# Replacing residues in a nanobody against a bacterial DUF2200 protein

The starting design was a 121-residue nanobody modelled against a bacterial DUF2200 domain-containing protein. All structures and binding outcomes here were computed, not measured.

Target sequence: MEKHRIYSVSVASVYPHYVAKAEKKGRTKAEVDEIICWLTGYGPQALDDQLAKNTSLENFFAQAPRMNPSRSLITGVICGVRVEEIQDTTMREIRYLDKLIDELAKGKAMDKILRK

Starting design: EVQLVESGGGVVQPGGSLRLSCAASGFTFSNYDMSWVRQAPGKGPEWVSAIDGIYGIAYYADSVKGRFTISRDNSKNTLYLQMNSLRPEDTALYYCAKDDGFSPYSSFEISSQGTLVTVSS

In silico complex, binder last:
């Protein structure tokens, strides 16, 4: 199976984009980090360690301590596709994060972003 | 309907520069990755560069790395290619395309007229 080119890009390369997108809309880096930690089970220090190591997006999700089971409640369109329809596990995890950050930037409350 | 209109091509000497533009309409530009593809006379299409829609991360074929810079302005629905240090082998018809991000970039559906770049001494 062909891999999407984004799989080998480091999480550290995309992370500033997430923070900038949120901050442009008056949201915070802390909220971005909370979303990532909620989704992946990384703690704040573990997230920082992964960023410092330039871990690829593919490995970042593969090595996540516990991908949140409530992520299956995330629905909607990002990058031209509905996230709930993505079959490839790695691509779906990446797009879940992209979708949640998009919701943050659009003003959604954290208690609605962090599905239960 | 999806429309992609390329411009900015022309005739330049080796070592020269050109900036190509691609105006996009008929789709939500910011949701898609975009590519430049070129086709030299008598050859098949060759992927040149891509830029993702979400992060703005750029990718380049080895043949153009360090000489070409892809960029986008989502507010104007426009894709750009800054081409520096042009060589005769860069002579081609250049097209922009919606990109799904999967490798290799060997299968391209070209639906536009393109813009011609000629590099000659």
């Amino acid at each position: 199976m062909e891999k999407h080119r984004i799989y080998s890009v480091s999480v550290a390369s995309v992370y500033p984009h997430y923070v900038a997108k949120a901050e442009k809309k008056g949201r915070t880096k802390a909220e971005v980090d909370e979303i990532i930690c909620w989704l992946t089970g990384y703690g704040p220090q573990a997230l920082d360690d992964q960023l410092a190591k330039n871990t690829s997006l593919e490995n970042f999700f593969a090595q996540a301590p516990r991908m949140n089971p409530s992520r299956s409640l995330i629905t909607g369109v990002i990058c031209g596709v509905r996230v709930e329809e993505i079959q490839d596990t790695t691509m779906r995890e990446i797009r879940y994060l992209d979708k949640l950050i998009d919701e943050l930037a659009k003003g959604k409350a954290m208690d609605k972003i962090l599905r239960k | 309907e999806v429309q992609l209109v390329e411009s900015g091509g022309g005739v330049v000497q080796p070592g020269g520069s050109l900036r190509l533009s691609c105006a996009a309409s008929g789709f939500t530009f910011s949701n898609y990755d975009m590519s430049w593809v070129r086709q030299a006379p008598g050859k098949g299409p060759e992927w040149v560069s891509a830029i993702d829609g979400i992060y703005g991360i750029a990718y380049y074929a080895d043949s153009v790395k360090g000489r070409f810079t892809i960029s986008r302005d989502n507010s104007k629905n426009t894709l750009y290619l800054q081409m520096n240090s042009l060589r005769p082998e860069d002579t081609a018809l250049y097209y922009c395309a919606k990109d799904d991000g999967f490798s290799p970039y060997s299968s391209f559906e070209i639906s536009s007229q393109g813009t011609l770049v000629t590099v000659s001494s």

Numbering runs sequentially along each chain, without an antibody scheme. The binder's Tyr55 sat among the target's helices, touching Ile6, Val14 and His17 and hydrogen bonding to Tyr18 and Asp98. Binder residues 99 to 102 met the target's N-terminal segment, where binder Asp99 formed a salt bridge with target Arg5. The binder's Asn31 and Tyr32 rested against a target loop at Cys79 and Gly80.

Each round was compared with the parent sequence, the best design up to that point, and only improvements were carried forward.

## Round 1: I54Y

The I54Y variant's predicted binding paralleled that of the parent sequence. Isoleucine had packed against target Cys79 and Asp98. Tyrosine also reached target Ile78 and hydrogen bonded to Lys21 and the Asp98 backbone, but these additions brought no clear advantage, and it was not kept.

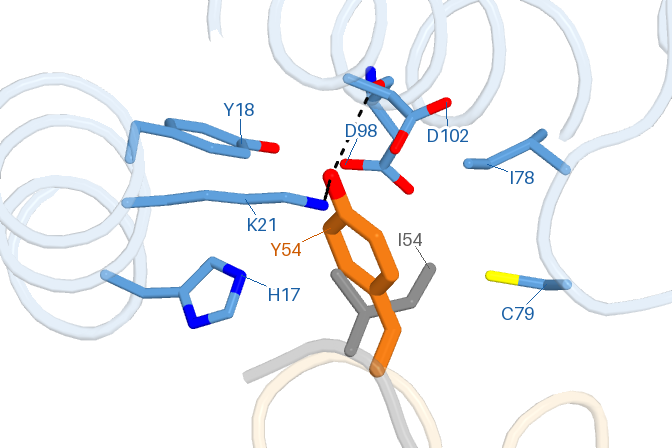
I54Y near target Lys21, Cys79 and Asp98, with the old side chain gray, the new one orange and target residues blue. Here and below, any dashes link polar atoms that lie close in one sampled model; the description keeps to bonds found in a majority of the models.

## Round 2: I57V, D99Y and D100T

Given I57V, D99Y and D100T, expected binding was greatly diminished. The original residues had touched target Val9, Arg5 and His4, respectively, whereas the variant could not be placed reliably. Losing the charge that paired with Arg5 was a plausible cause, though no replacement was isolated.

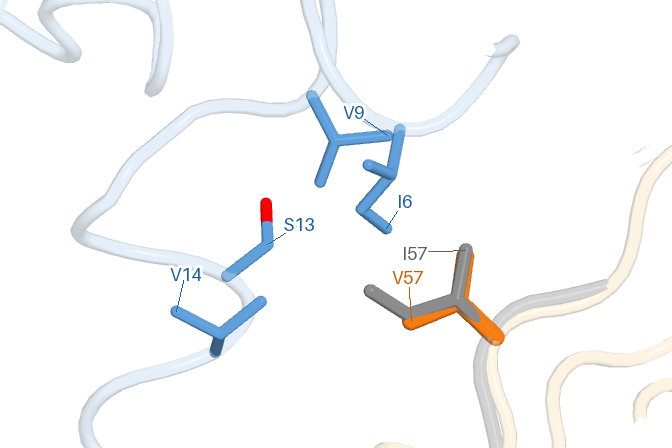
I57V near target Ile6, Val9 and Val14, with the variant laid onto the earlier design's pose.

## Round 3: S103L

With S103L, the binder was predicted to bind about as well as before. Serine had only grazed target Glu2 and Lys3. Leucine lay against target Arg5 and made a backbone-to-backbone hydrogen bond with Lys3, yet this closer fit did not displace the parent sequence.

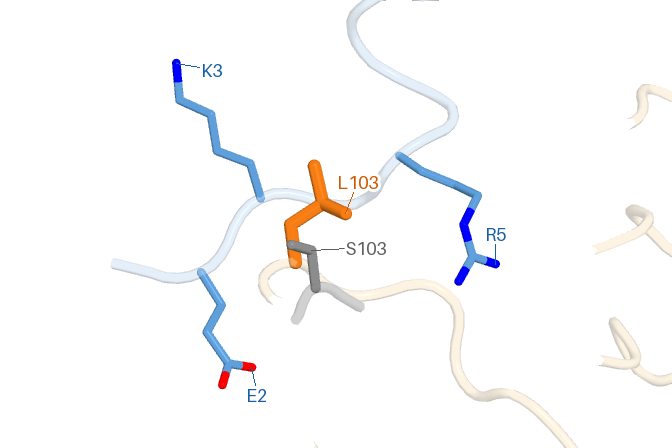
S103L beside target Glu2, Lys3 and Arg5.

## Round 4: F102Y

Modelling F102Y suggested better binding. Phenylalanine had rested against target Lys3 and His4, and tyrosine extended this contact to Glu2. Binder Tyr105 also met Glu2, while binder Gly101 gained further backbone hydrogen bonding to target Arg5. A ring with a hydroxyl may have suited this polar segment better. The variant became the parent sequence.

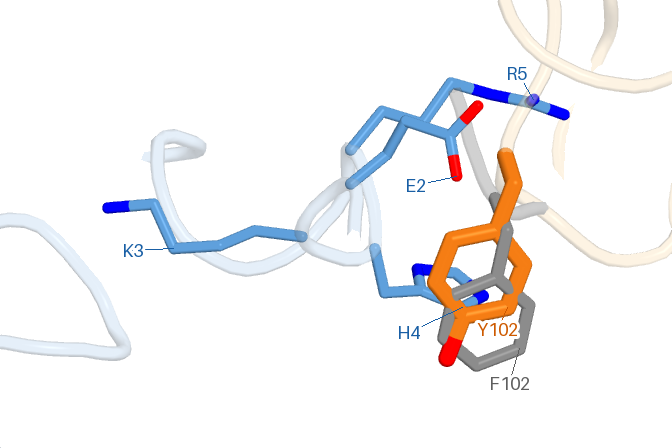
F102Y beside target Glu2, Lys3 and His4.

## Round 5: G101E

In predicted binding, G101E fell far short of the parent sequence. Glycine's backbone had hydrogen bonded to that of target Arg5, but with glutamate no dependable arrangement emerged. Although an acid near arginine looks attractive, this close approach probably needed glycine's small size or flexibility.

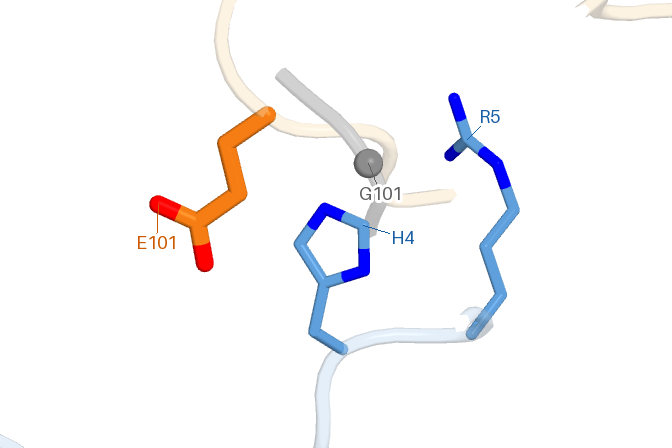
G101E beside target His4 and Arg5.

## Round 6: I54Y, S103L and Y105E

Given I54Y, S103L and Y105E, expected binding improved, and all three were carried forward. Binder Tyr54 gave up isoleucine's contact with target His17 but reached Ile78 and hydrogen bonded to Lys21 and the Asp98 backbone. Binder Leu103 paired backbones with target Lys3 and leaned on Arg5, which serine had only brushed. Binder position 105 traded packing against target Glu2 for a salt bridge with Arg5.

Meanwhile, Arg5 lost a salt bridge to binder Asp33 and some hydrogen bonding to binder Gly101. I54Y and S103L had each been neutral in the starting design, but Y105E was never tried alone, so the credit belonged to the combination.

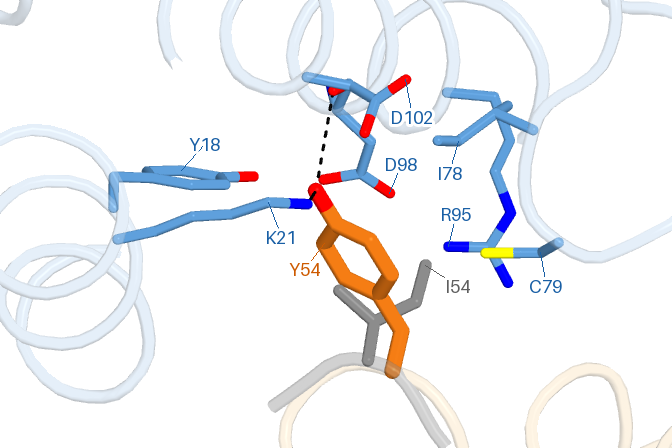
I54Y near target Lys21, Ile78, Cys79 and Asp98.

## Round 7: G53A

With G53A, the binder was predicted to bind better, giving a new parent sequence. Glycine had made no lasting contact, and alanine only brushed target Cys79. Elsewhere, however, binder Asn31 gained a hydrogen bond to the target's Gly80 backbone, and binder Tyr54 gained packing and hydrogen bonding with target Asp102. Alanine restricts the backbone more than glycine, so it may have helped by steadying its loop.

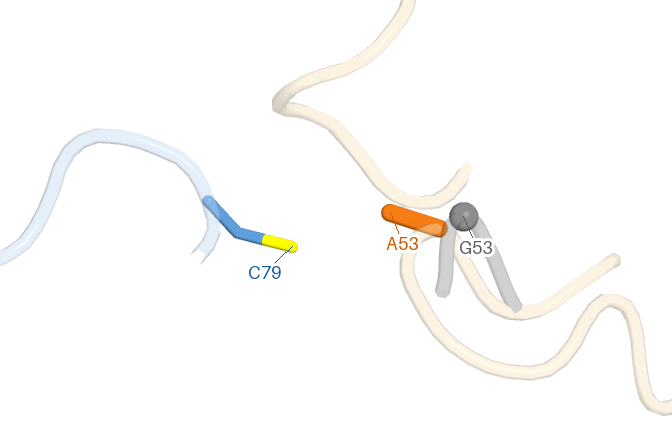
G53A beside target Cys79.

## Round 8: D99Q

Modelling D99Q suggested much poorer binding. Neutral glutamine lost aspartate's salt bridge to target Arg5 and found no stable partner. The contacts that binder Asn31 and Tyr54 had just gained also disappeared. New packing by binder Trp47 and Tyr102 apparently could not make up for these losses.

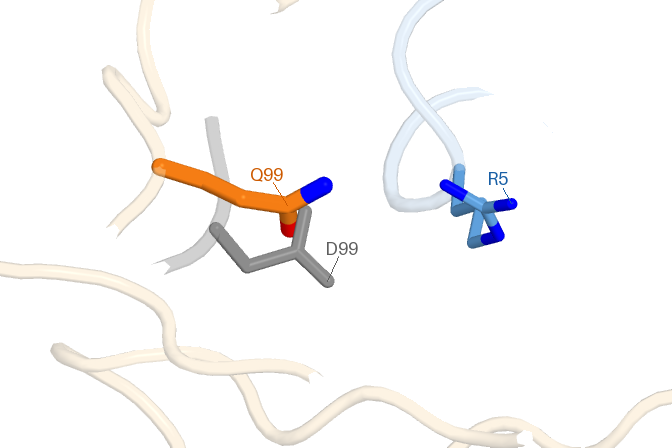
D99Q beside target Arg5.

## Round 9: Y54W, Y55L and P104Y

The Y54W, Y55L and P104Y variant greatly underperformed the parent sequence in predicted binding. Tryptophan kept much of the packing at position 54, and binder Tyr104 reached target Glu2, where proline had lacked a partner. Binder Leu55, however, lost tyrosine's hydrogen bonds to target Tyr18 and Asp98, and binder Asn31 left the target loop. Removing the Tyr55 hydroxyl was a reasonable suspect, though its effect was not separated.

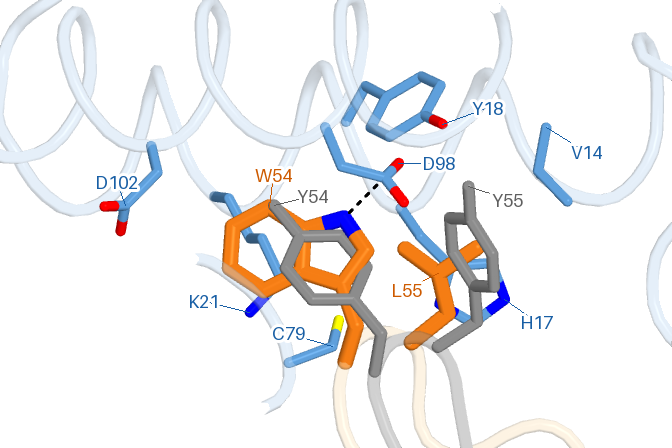
Y54W and Y55L near target Tyr18, Lys21 and Asp98.

## Round 10: D33E, G101R and E105Y

Given D33E, G101R and E105Y, expected binding dropped sharply. Binder Glu33 turned faint contacts into a hydrogen bond with target His4 and a salt bridge with Arg5. Binder Arg101 touched His4 but lost glycine's backbone pairing with Arg5. Position 105 had no persistent contact in either design, its earlier salt bridge having already lapsed. The result fitted a need for glycine at 101 without proving it.

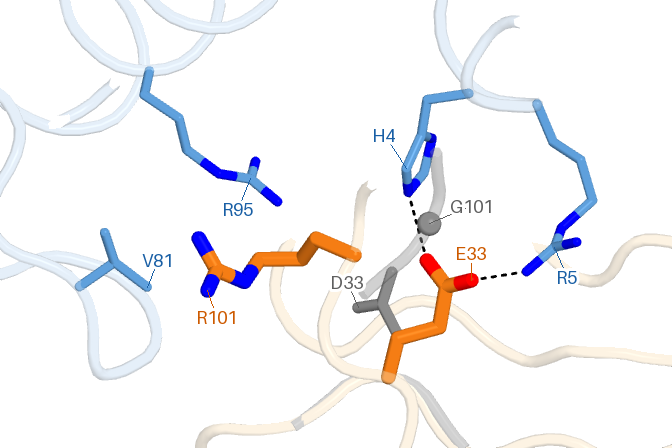
G101R and D33E near target His4 and Arg5, with the old binder laid onto the new pose.

## Round 11: D33T, Y54F and Y102A

With D33T, Y54F and Y102A, the binder was predicted to bind far worse, and its placement became uncertain. Binder Asp33 had scarcely met the target. Phenylalanine lacked the hydroxyl available for Tyr54's hydrogen bonds, and alanine removed the ring lying against target Glu2, Lys3 and His4. Any of the three could have contributed.

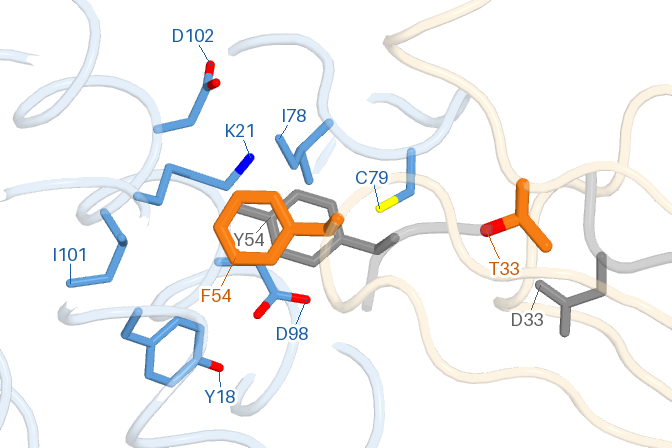
Y54F and D33T, with target Lys21, Cys79, Asp98 and Asp102.

## Round 12: Y54S

Modelling Y54S suggested poorer binding. Serine found hydrogen bonds to target His17 and Arg95 but lost tyrosine's contacts with Lys21, Ile78, Cys79, Asp98 and Asp102. A hydroxyl seemed insufficient without the ring's reach and packing surface.

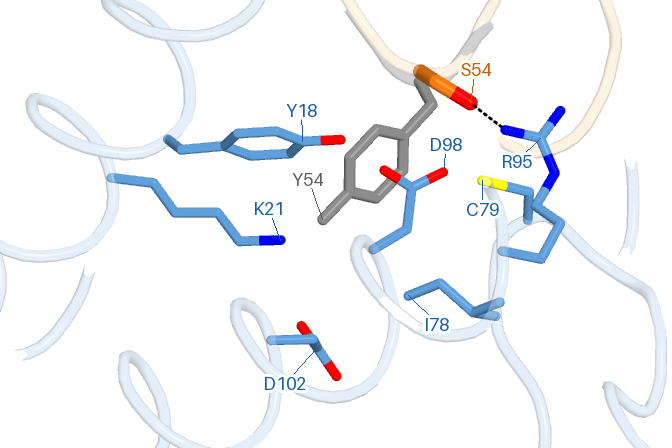
Y54S near target Lys21, Arg95, Asp98 and Asp102.

## Round 13: D99I

The I99 variant made by D99I trailed the parent sequence by a wide margin in predicted binding. No trustworthy complex emerged. Branched, nonpolar isoleucine could not replace aspartate's salt bridge to target Arg5, which likely explained the decline.

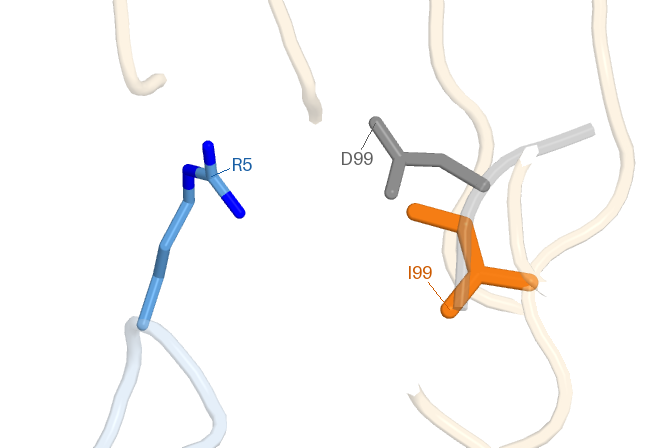
D99I beside target Arg5.

## Round 14: N31M

Given N31M, expected binding was much diminished. Asparagine had packed against target Cys79 and hydrogen bonded to the Gly80 backbone, whereas methionine merely skimmed both. Binder Tyr54 also lost target Asp102. A short amide appeared to suit this loop better than a longer nonpolar chain.

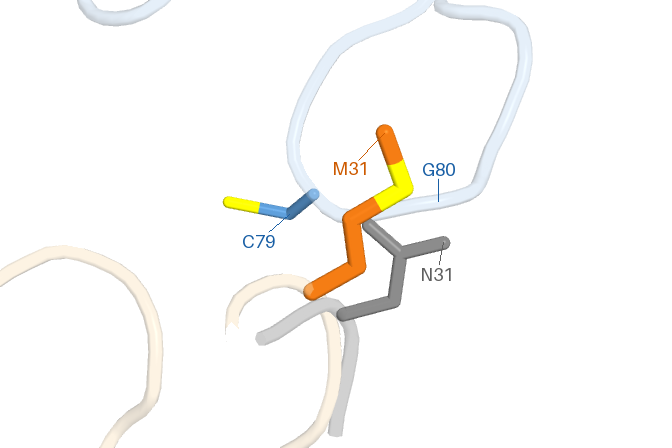
N31M beside target Cys79 and Gly80.

## Round 15: D99E

With D99E, the binder was predicted to bind far worse. Glutamate preserved the salt bridge to target Arg5, although binder Asn31 lost its hydrogen bond to target Gly80. The contacts did not fully explain so large a drop; the longer side chain may have shifted the binder.

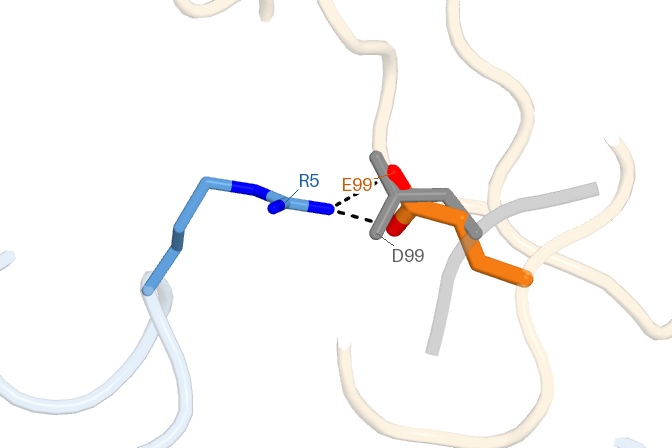
D99E beside target Arg5.

## Round 16: A50R, Y59R and G101T

Modelling A50R, Y59R and G101T suggested much poorer binding, with no reliable placement. All three original residues had met target Arg5: alanine lightly, tyrosine by packing and glycine through its backbone. Repulsion between arginines or the loss of glycine could have been responsible.

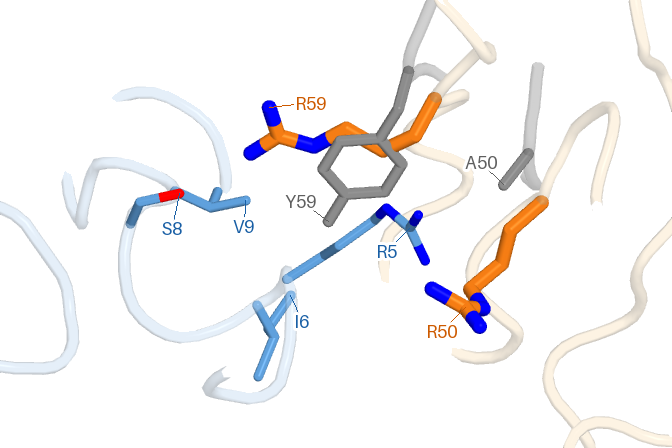
Y59R and A50R near target Arg5 and Val9.

## Round 17: I57F

The I57F variant underperformed the parent sequence in predicted binding. Isoleucine had lightly touched target Ile6, Val9, Val14 and His17, and phenylalanine packed against all of these plus Ser13. However, binder Asn31 lost its bond to target Gly80, and binder Tyr54 lost target Asp102. The larger ring may have improved its own fit at their expense.

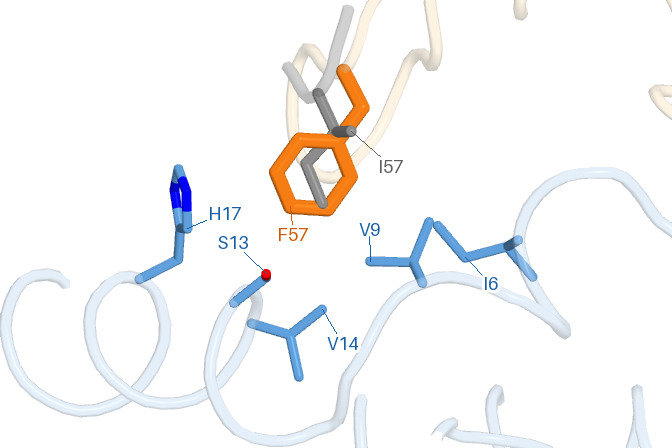
I57F near target Ile6, Val9, Ser13, Val14 and His17.

## The best design and what the target wants

The best design came from round 7 and carried G53A, I54Y, F102Y, S103L and Y105E. Its predicted binding was far better than that of the starting design, and its interface was modelled with confidence.

Final design: EVQLVESGGGVVQPGGSLRLSCAASGFTFSNYDMSWVRQAPGKGPEWVSAIDAYYGIAYYADSVKGRFTISRDNSKNTLYLQMNSLRPEDTALYYCAKDDGYLPESSFEISSQGTLVTVSS

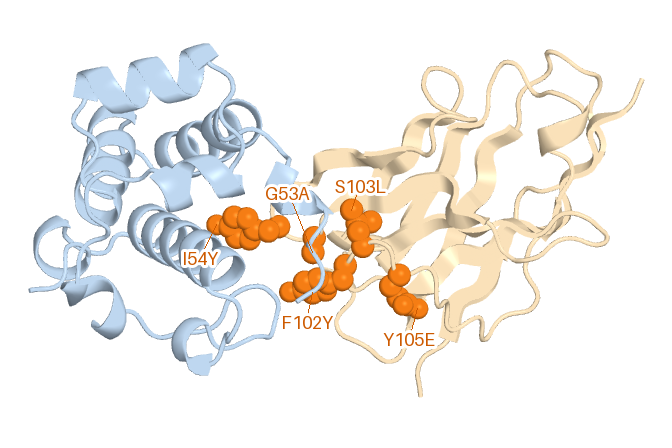
The final complex, with the target pale blue, the binder pale orange and side chains that differ from the start as orange spheres.

Along the target's N-terminal segment, the predictions favored a binder with aspartate at 99 to pair with target Arg5, glycine at 101 for close backbone contact, and tyrosine at 102 against target Glu2, Lys3 and His4. Binder Tyr59, Asp100 and Leu103 added contacts here, although Leu103 and Glu105 were favored only within a combination.

At the target's helices and neighboring loop, the predictions favored binder tyrosines at 54 and, less directly tested, 55, combining ring packing with hydrogen bonds. They also favored alanine at 53 and asparagine's short amide at 31.

They argued against changing the charge or length of binder Asp99, adding a side chain at 101, shrinking 54, making 31 nonpolar or enlarging 57. Extra local contact tended not to help when hydrogen bonds elsewhere were lost.